User: I have an antibody Fv and its target, the CRISPR-associated endoribonuclease Cas2 from Negativicutes.

Target: MKKFIVLIIYDIVDNKIRLKMVKCLERYGVRVQKSAFEALLNRKQYDAMIRQCSRLINPNIDSLRIYILDDLVKIYTWGIGERKEQDCVIL

Starting design: VH: EVQLQESGPGLVKPSQSLSLTCTVTGYSNTNFVFWNWLRQLPGNKLEWMGYIYGEDMATYNPSLKRRISITRDTSKNQFFLQLNSVTTEDTATYYCARIIFSALGEEAYWGQGTSVTVSS VL: DIQMTQTTSSLSASLGDRVTISCRASQDTRDELNWYQQKPDGTVKLLIYYASSLASGVPSRFSGSGSGTDYSLTISNLDQDDIATYFCQQYWDAPLTFGGGTKLEIK

Predicted structure:
């Protein structure tokens, strides 16, 4: 199955719900910032992630952003959030 | 309040395509809402056919994979079912539905259902 | 695919009774299970989500319980308005699947 890189960014007000979002996203990807995950997913995994994580959002006060990244996207990091390039080679 | 209504022909001939429209009112569209098609076959058998979310992310029941298409027109708050090559086994009541997975416990919204008979 | 089984297809009870409707999944659904009420006119309403969470506007005499593969819907103090068919539905994995339904009648 074809895989693609997904960037997930969220802002969740309730601490208990925020922890549940972290646990949900850890099944699919790697935490890159306090409220941001990167994942390498096929279509089935992406669909399952959306189903499981979108239900945690209170649309009146929370936000969830998901970016599906092109193969040609370049990612630059600074500080402790540095990304390993080995994941790209193993693809 | 959110309302869904199915529309389309109630009678379709075998080997033709079944096309249904779901019109959504009382709601602003969002990318993380799952718009579903379902059907109730004889014997009260509920079958999930598929859903669409985001701009064009559709997921289908494998039992219908090559015959089904779900699309949406966000400008009209509508989404559509097309089922190709129908047989009498596709005779059912068809529902469109929003199935809710929100932390708020938002209500699921189902259309009233539309009966479709596949017959010569 | 996850199969959902409601072994009781029909149930008869009296006003004011407490009834329990069972639902069993072929695989762990991780509490990602809904209960729906379908009235005789075909109208469908969500009662319970996440196995035990009461949906908005649903009376507290409805409750859901269970985990893993075994789930139950309990209706206390049965009312005439409870005449309906009740379905469980899992949403852990696609395809989304429903139980066969349990028809509740008031004698």
């Amino acid at each position: 199955m074809k895989k693609f890189i997904v960037l997930i960014i969220y802002d969740i007000v309730d601490n208990k719900i925020r922890l549940k979002m972290v646990k949900c996203l850890e099944r699919y990807g790697v935490r890159v910032q306090k409220s941001a995950f990167e994942a390498l997913l096929n279509r089935k995994q992406y669909d399952a992630m959306i189903r499981q994580c979108s239900r945690l959002i209170n649309p009146n006060i929370d936000s969830l952003r998901i970016y599906i990244l092109d193969d040609l996207v370049k990612i630059y990091t600074w500080g402790i959030g540095e990304r390993k390039e080995q994941d790209c080679v193993i693809l | 309040e959110v309302q869904l209504q199915e529309s389309g022909p109630g009678l379709v001939k075998p080997s033709q395509s079944l096309s249904l429209t779901c019109t959504v009112t009382g709601y602003s569209n969002t990318n993380f809402v799952f718009w579903n098609w379902l059907r109730q076959l004889p014997g009260n058998k509920l079958e999930w056919m598929g859903y669409i979310y985001g701009e064009d992310m559709a997921t289908y029941n494998p039992s219908l994979k090559r015959r089904i298409s779900i699309t949406r027109d966000t400008s009209k708050n509508q989404f559509f079912l097309q089922l190709n090559s129908v047989t009498t086994e596709d005779t059912a009541t068809y529902y469109c539905a929003r199935i809710i997975f929100s932390a708020l416990g938002e209500e699921a919204y189902w259309g009233q259902g539309t009966s479709v008979t596949v017959s010569s | 695919d996850i199969q959902m089984t409601q072994t009781t297809s029909s149930l008869s009870a009296s006003l004011g009774d407490r009834v329990t409707i069972s639902c069993r999944a072929s695989q762990d659904t991780r509490d990602e299970l809904n209960w729906y009420q379908q009235k005789p006119d075909g109208t469908v309403k969500l009662l319970i989500y996440y196995a035990s969470s009461l949906a908005s506007g649903v009376p507290s005499r409805f409750s859901g319980s269970g985990s893993g593969t075994d789930y139950s819907l309990t209706i206390s103090n049965l009312d005439q308005d409870d005449i309906a068919t009740y379905f469980c539905q899992q949403y852990w994995d696609a395809p989304l699947t429903f139980g066969g339904g349990t028809k509740l009648e008031i004698k």

How does it sit?

Expert: Every structure and binding verdict here comes from computation, not experiment. Numbering runs sequentially along each chain.

The Fv lies along the target's helical stretch from R43 to L56. Heavy-chain F32 and F34 cover I50, while CDR-H2 meets R43, Y46, D47 and R51. CDR-H3 reaches R55, L56 and N58. Light-chain Y91 and W92 hydrogen-bond to R51 through the backbone, and light-chain E32 forms a salt bridge with R55.

User: Heavy-chain M57, in CDR-H2, rests against the target's R43 and Y46. Does M57→L give better predicted affinity?

Expert: No, predicted affinity is about equal. Leucine keeps R43 but loses Y46, suggesting that this contact with Y46 matters little. The starting design remains the current lead.

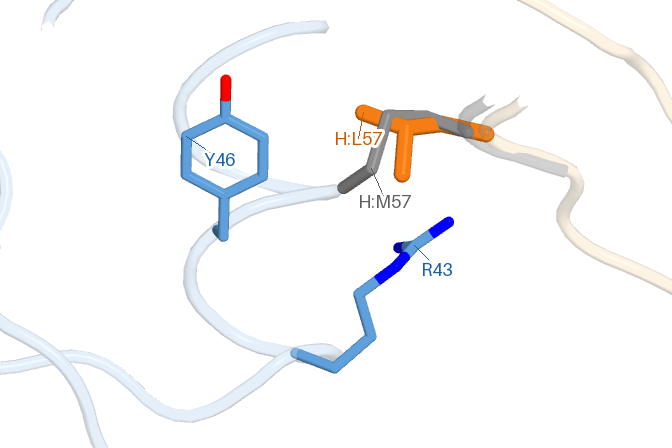
Heavy-chain M57→L beside R43 and Y46, with the old side chain gray, the new one orange and target residues blue. Dashes in these pictures mark polar contacts in a single prediction; only those that persist from model to model count as bonds in the text.

User: Heavy-chain F34, in CDR-H1, packs against I50 and R51. Heavy-chain A103, in CDR-H3, touches L56 and pairs backbones with R55. Would ordering F34→Y with A103→Q give me a better binder?

Expert: No, a far worse one is predicted, with no reliable binding pose. Both mutations add polar groups that may be hard to accommodate, but neither can be blamed individually.

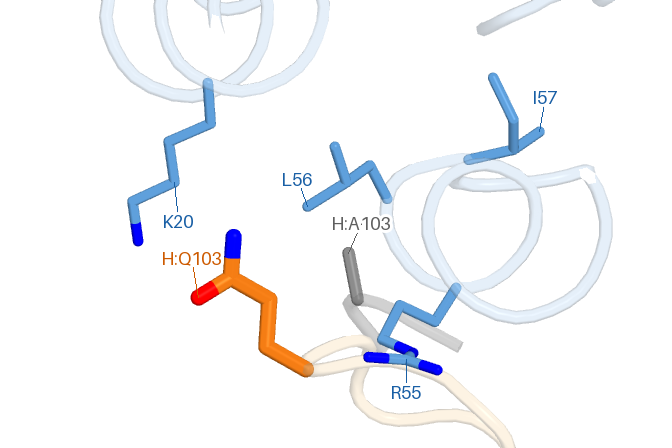
Heavy-chain A103→Q overlaid on the earlier pose, with target K20, R55, L56 and I57.

User: What does heavy-chain F34→D alone do to binding, replacing that ring against I50 and R51?

Expert: It is predicted to weaken binding greatly, and the model cannot place the Fv confidently. Aspartate could in principle pair with R51, but it probably leaves I50 uncovered and buries a charge beside it.

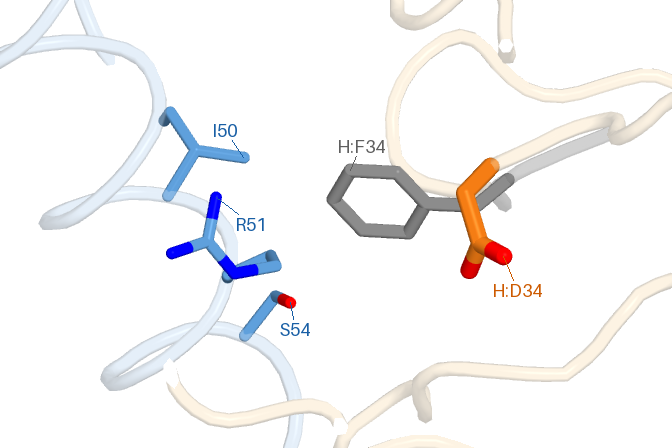
Heavy-chain F34→D overlaid on the earlier pose, with target I50, R51 and S54.

User: Up, down or flat: how does heavy-chain F34→L, at that same contact, affect predicted binding?

Expert: Down, though less steeply than with aspartate, and the pose is again uncertain. Being hydrophobic seems insufficient here; a broad aromatic face probably covers I50 and R51 better.

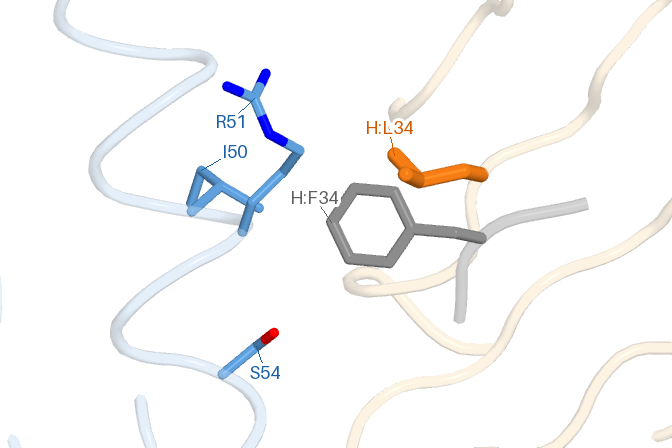
Heavy-chain F34→L with target I50, R51 and S54.

User: Heavy-chain G54, in CDR-H2, has no steady target contact, while A103 meets R55 and L56. Do G54→P and A103→R improve on the current lead's affinity?

Expert: Yes, predicted affinity is better, and both carry forward. P54 still makes no steady contact, and R103 gives up alanine's contacts to sit near the target's like-charged K20. Elsewhere, heavy-chain Y53 now packs against D47 and heavy-chain I100 against R55. Proline may stiffen its loop helpfully, but the mutated residues' own contacts don't explain the gain.

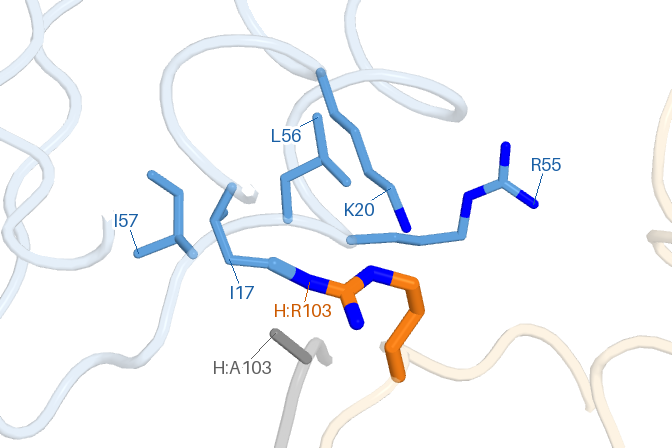
Heavy-chain A103→R with target I17, K20, R55, L56 and I57.

User: Heavy-chain Y51, in CDR-H2, hydrogen-bonds and packs with D47 and R51. Light-chain D93, in CDR-L3, only grazes R51. Would ordering Y51→I with D93→E get me a better binder?

Expert: No, the prediction is a much worse binder with no dependable pose. Isoleucine cannot make tyrosine's hydrogen bonds, which is the likelier cause, although the light-chain mutation may contribute.

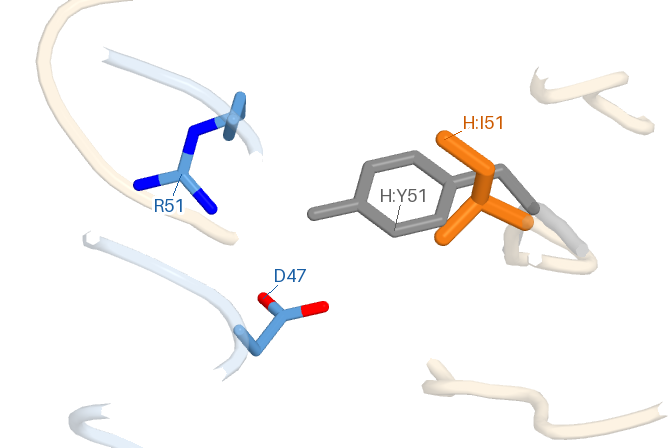
Heavy-chain Y51→I overlaid on the earlier pose, with target D47 and R51.

User: Light-chain A94, in CDR-L3, just brushes R51. What does A94→G do?

Expert: It sharply weakens predicted binding. Glycine still brushes R51, but the previous gain's Y53–D47 and I100–R55 packing disappears, while heavy-chain F101 picks up R55 and light-chain W92 picks up R27. The local contact doesn't explain this; perhaps a more flexible loop lets the interface shift.

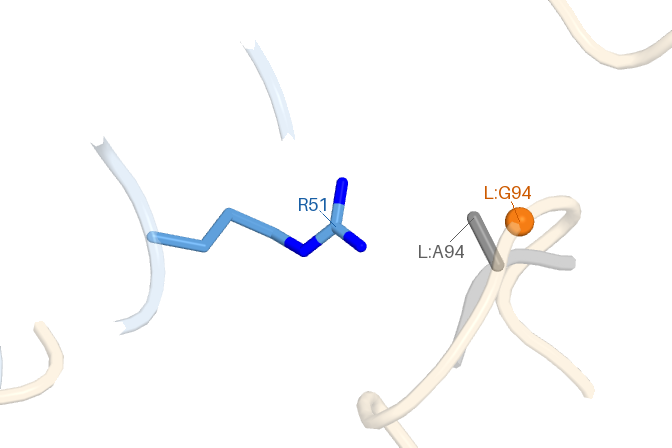
Light-chain A94→G with target R51.

User: Heavy-chain F101, in CDR-H3, skims R55, as light-chain A94 does R51. Is predicted binding up, down or flat with F101→Q and A94→E?

Expert: Far down, with no trustworthy pose. Glutamate might be crowded or repelled by the target's D47, and glutamine removes an aromatic ring. Their effects can't be separated.

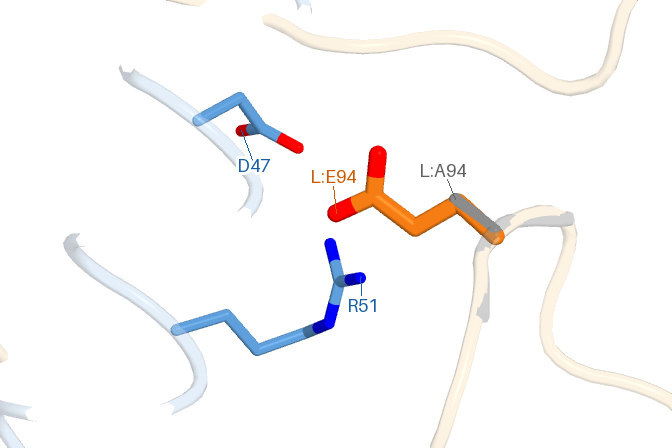
Light-chain A94→E overlaid on the earlier pose, with target D47 and R51.

User: Light-chain Y50, in CDR-L2, has no steady contact in the current lead, and A94 is at the edge of R51. Do light-chain Y50→D and A94→D raise affinity?

Expert: No, predicted affinity is much poorer and the placement is uncertain. Nearby arginines apparently don't guarantee a welcome for acids. Every variant replacing A94 has fared badly, so its small methyl group may suit the loop, though only glycine was tried alone.

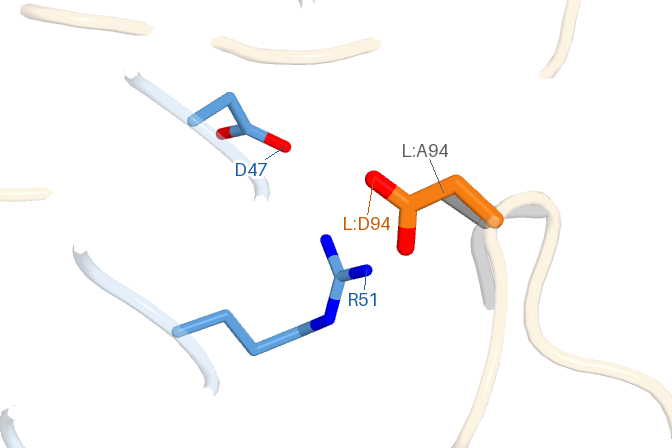
Light-chain A94→D overlaid on the earlier pose, with target D47 and R51.

User: Heavy-chain F34 lies against I50 and R51, and heavy-chain F101 skims R55. Would ordering F34→W with F101→Y give me a better binder?

Expert: Yes, a better one is predicted, and it becomes the current lead. W34 keeps I50 and R51 and extends to S54. Y101 packs against R51 and makes a backbone hydrogen bond with S54.

CDR-H3 also resettles. Heavy-chain I100 and S102 leave R55, S102 meets P59, and R103 moves away from K20 to hydrogen-bond with the backbone of R55 and L56. The larger rings plausibly cover the helix more fully, but the credit belongs to the pair.

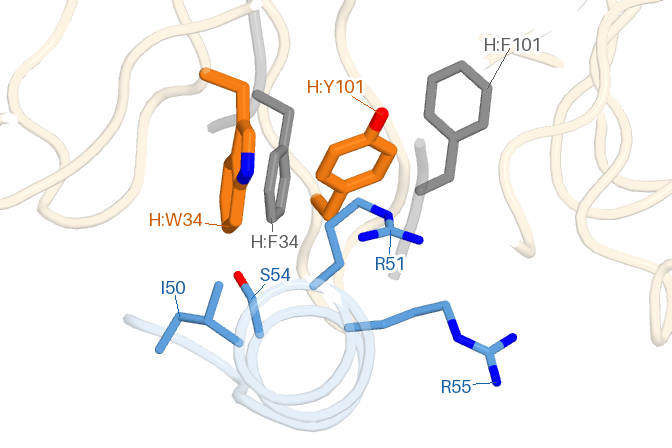
Heavy-chain F34→W and F101→Y with target I50, R51, S54 and R55.

User: Heavy-chain Y51 hydrogen-bonds to D47 and R51, and light-chain Y50 now leans on R55. What do heavy-chain Y51→N and light-chain Y50→V do?

Expert: They weaken predicted binding severely, leaving no convincing pose. Asparagine is polar but probably too short to bridge D47 and R51, and valine offers R55 no ring. Either loss could matter.

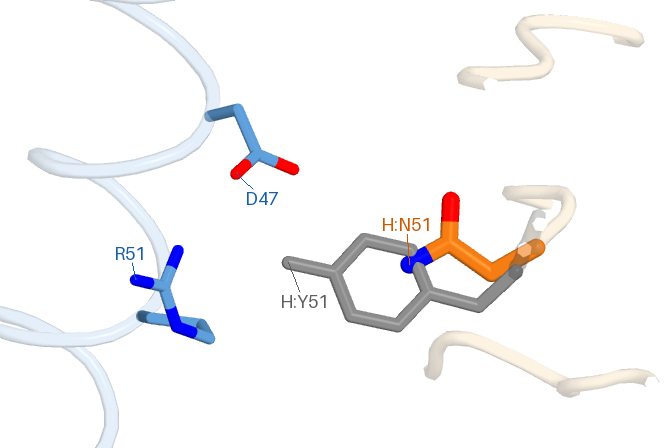
Heavy-chain Y51→N overlaid on the earlier pose, with target D47 and R51.

User: Heavy-chain Y101 packs against R51 and bonds with S54. Up, down or flat for Y101→Q?

Expert: Down, in the prediction. Glutamine only grazes R55. Heavy-chain W34 loses S54, S102 loses P59, and R103 leaves I17 and drifts back toward K20. A new salt bridge from light-chain D93 to R51 doesn't compensate. The ring seems to brace CDR-H3 against the helix.

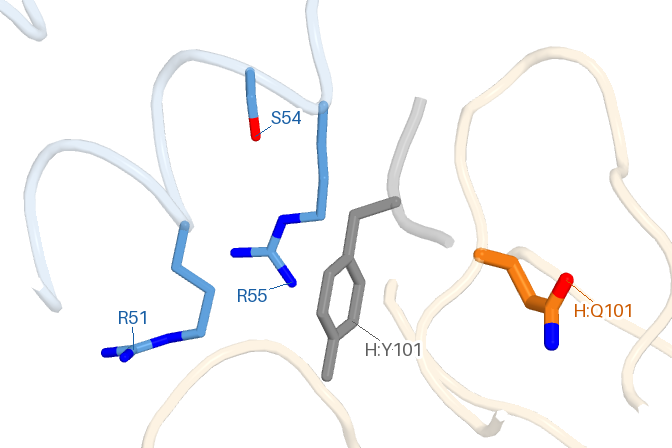
Heavy-chain Y101→Q with target R51, S54 and R55.

User: Light-chain Y50 rests on R55. Does Y50→F give better affinity than the current lead?

Expert: No, poorer affinity is predicted. Phenylalanine makes no steady contact, and heavy-chain S102 slips off P59. Only the hydroxyl is gone, so it may help position this ring or the neighboring CDR-H3.

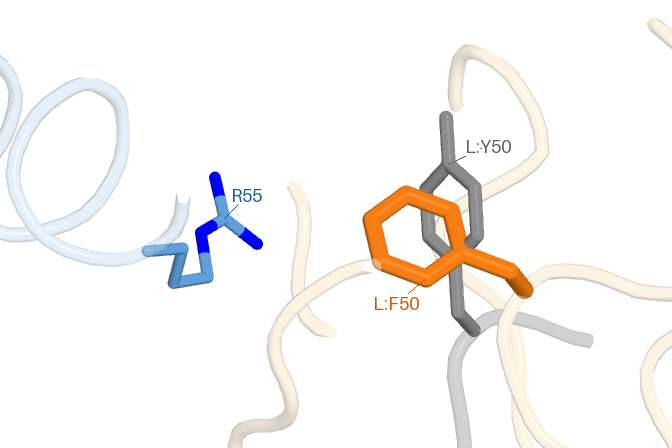
Light-chain Y50→F with target R55.

User: Heavy-chain Y101 engages R51 and S54, and heavy-chain S102 touches P59. Would ordering Y101→F with S102→I give me a better binder?

Expert: No, a worse binder is expected. F101 keeps tyrosine's contacts and adds a backbone pairing with R55, and I102 still touches P59, but heavy-chain L104 loses P59. These contacts hardly explain the drop. The bulkier isoleucine or the missing hydroxyls might disturb the loop.

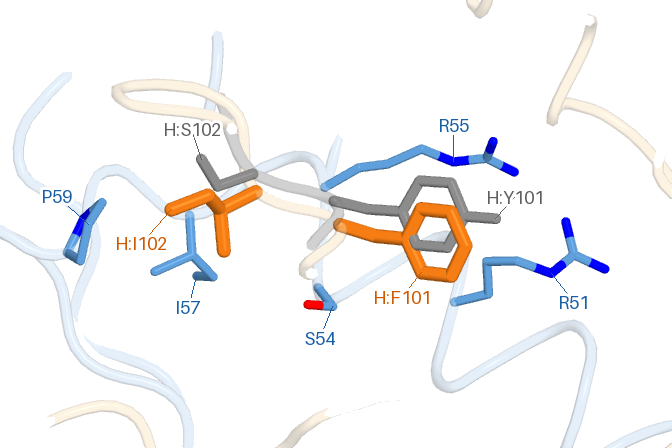
Heavy-chain Y101→F and S102→I with target R51, S54, R55, I57 and P59.

User: Heavy-chain E55, in CDR-H2, makes no steady target contact. What does E55→G do to binding?

Expert: It strengthens predicted binding and joins the current lead. Glycine only brushes Y46 and I68, but heavy-chain P54 gains a backbone hydrogen bond with Y46, and heavy-chain F32 reaches I66. In exchange, heavy-chain T59 stops packing against D47, light-chain Y50 leaves R55, and light-chain W92 loses its bond to R51. Removing a charged side chain probably lets the loop settle closer to this hydrophobic patch.

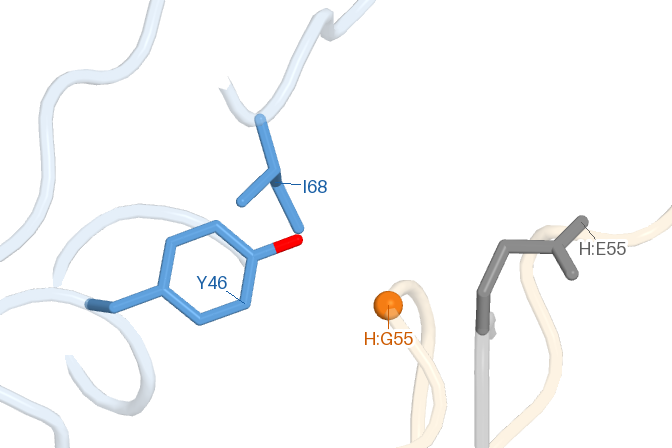
Heavy-chain E55→G with target Y46 and I68.

User: Heavy-chain Y51 bonds to D47 and R51, while heavy-chain Y53 bonds to D47 and packs against it and Y46. Up, down or flat for Y51→R with Y53→H?

Expert: Predicted binding is far down, without a credible pose. Arginine could pair with D47 but would face the target's positive R51, and histidine has less reach than tyrosine. Either may disrupt the hydrogen bonds around D47.

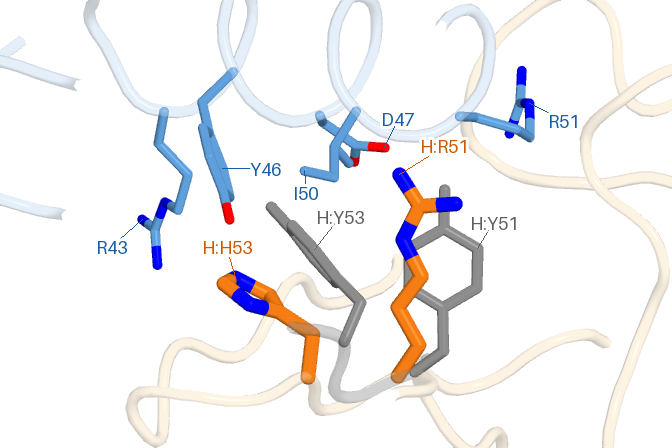
Heavy-chain Y51→R and Y53→H overlaid on the earlier pose, with target R43, Y46, D47, I50 and R51.

User: Heavy-chain Y53 holds Y46 and D47. Heavy-chain R103 now packs against I17, L56 and N58, hydrogen-bonds to the backbone from R55 to I57, and forms a salt bridge with D62. Do Y53→S and R103→W improve affinity?

Expert: No, predicted affinity is much poorer, and no pose is well supported. Serine lacks the ring that lay against Y46, and tryptophan cannot form the salt bridge. Both are plausible causes.

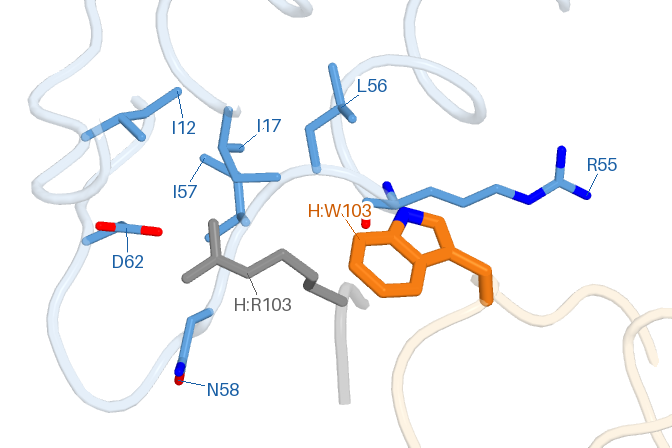
Heavy-chain R103→W overlaid on the earlier pose, with target I12, I17, R55, L56, I57, N58 and D62.

User: Which design is best overall, and what does this target want?

Expert: The best carries heavy-chain F34→W, G54→P, E55→G, F101→Y and A103→R, with the light chain unchanged. It is predicted to bind far better than the start, with a confidently modelled interface.

Final design: VH: EVQLQESGPGLVKPSQSLSLTCTVTGYSNTNFVWWNWLRQLPGNKLEWMGYIYPGDMATYNPSLKRRISITRDTSKNQFFLQLNSVTTEDTATYYCARIIYSRLGEEAYWGQGTSVTVSS VL: DIQMTQTTSSLSASLGDRVTISCRASQDTRDELNWYQQKPDGTVKLLIYYASSLASGVPSRFSGSGSGTDYSLTISNLDQDDIATYFCQQYWDAPLTFGGGTKLEIK

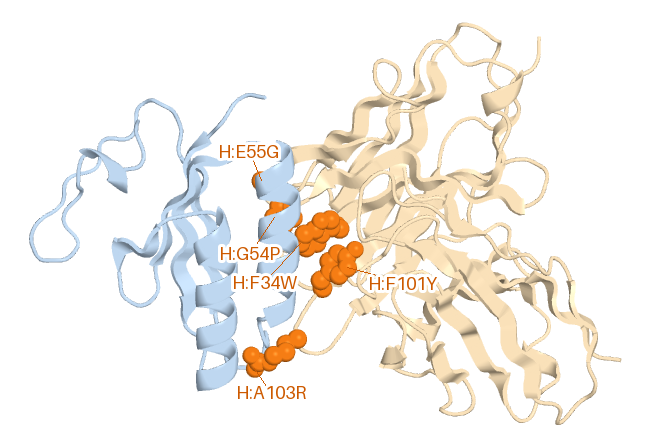
The whole final complex, with the target pale blue, the binder pale orange and side chains that differ from the start as orange spheres.

The predictions favor aromatic cover along the target's helix: heavy-chain W34 over I50, R51 and S54, Y101 against R51, and F32 across I50, L64 and I66. Around D47, they favor heavy-chain Y51 and Y53, which combine packing with hydrogen bonds, supported by T59. Nearby, proline at heavy-chain 54 and glycine at 55 suit the approach to Y46, and position 57 accepted leucine earlier on.

Farther along, they favor heavy-chain R103 reaching D62, with S102 and L104 against P59. The light chain supplies E32 for R55 and the Y91 backbone for R51; its Y50 and A94 are best kept despite little direct contact.

They disfavor leucine or aspartate at heavy-chain 34, glutamine at heavy-chain 101, phenylalanine at light-chain 50 and glycine at light-chain 94. Replacing the CDR-H2 tyrosines or adding acids to the light chain also looks unfavorable, although that evidence comes only from paired mutations.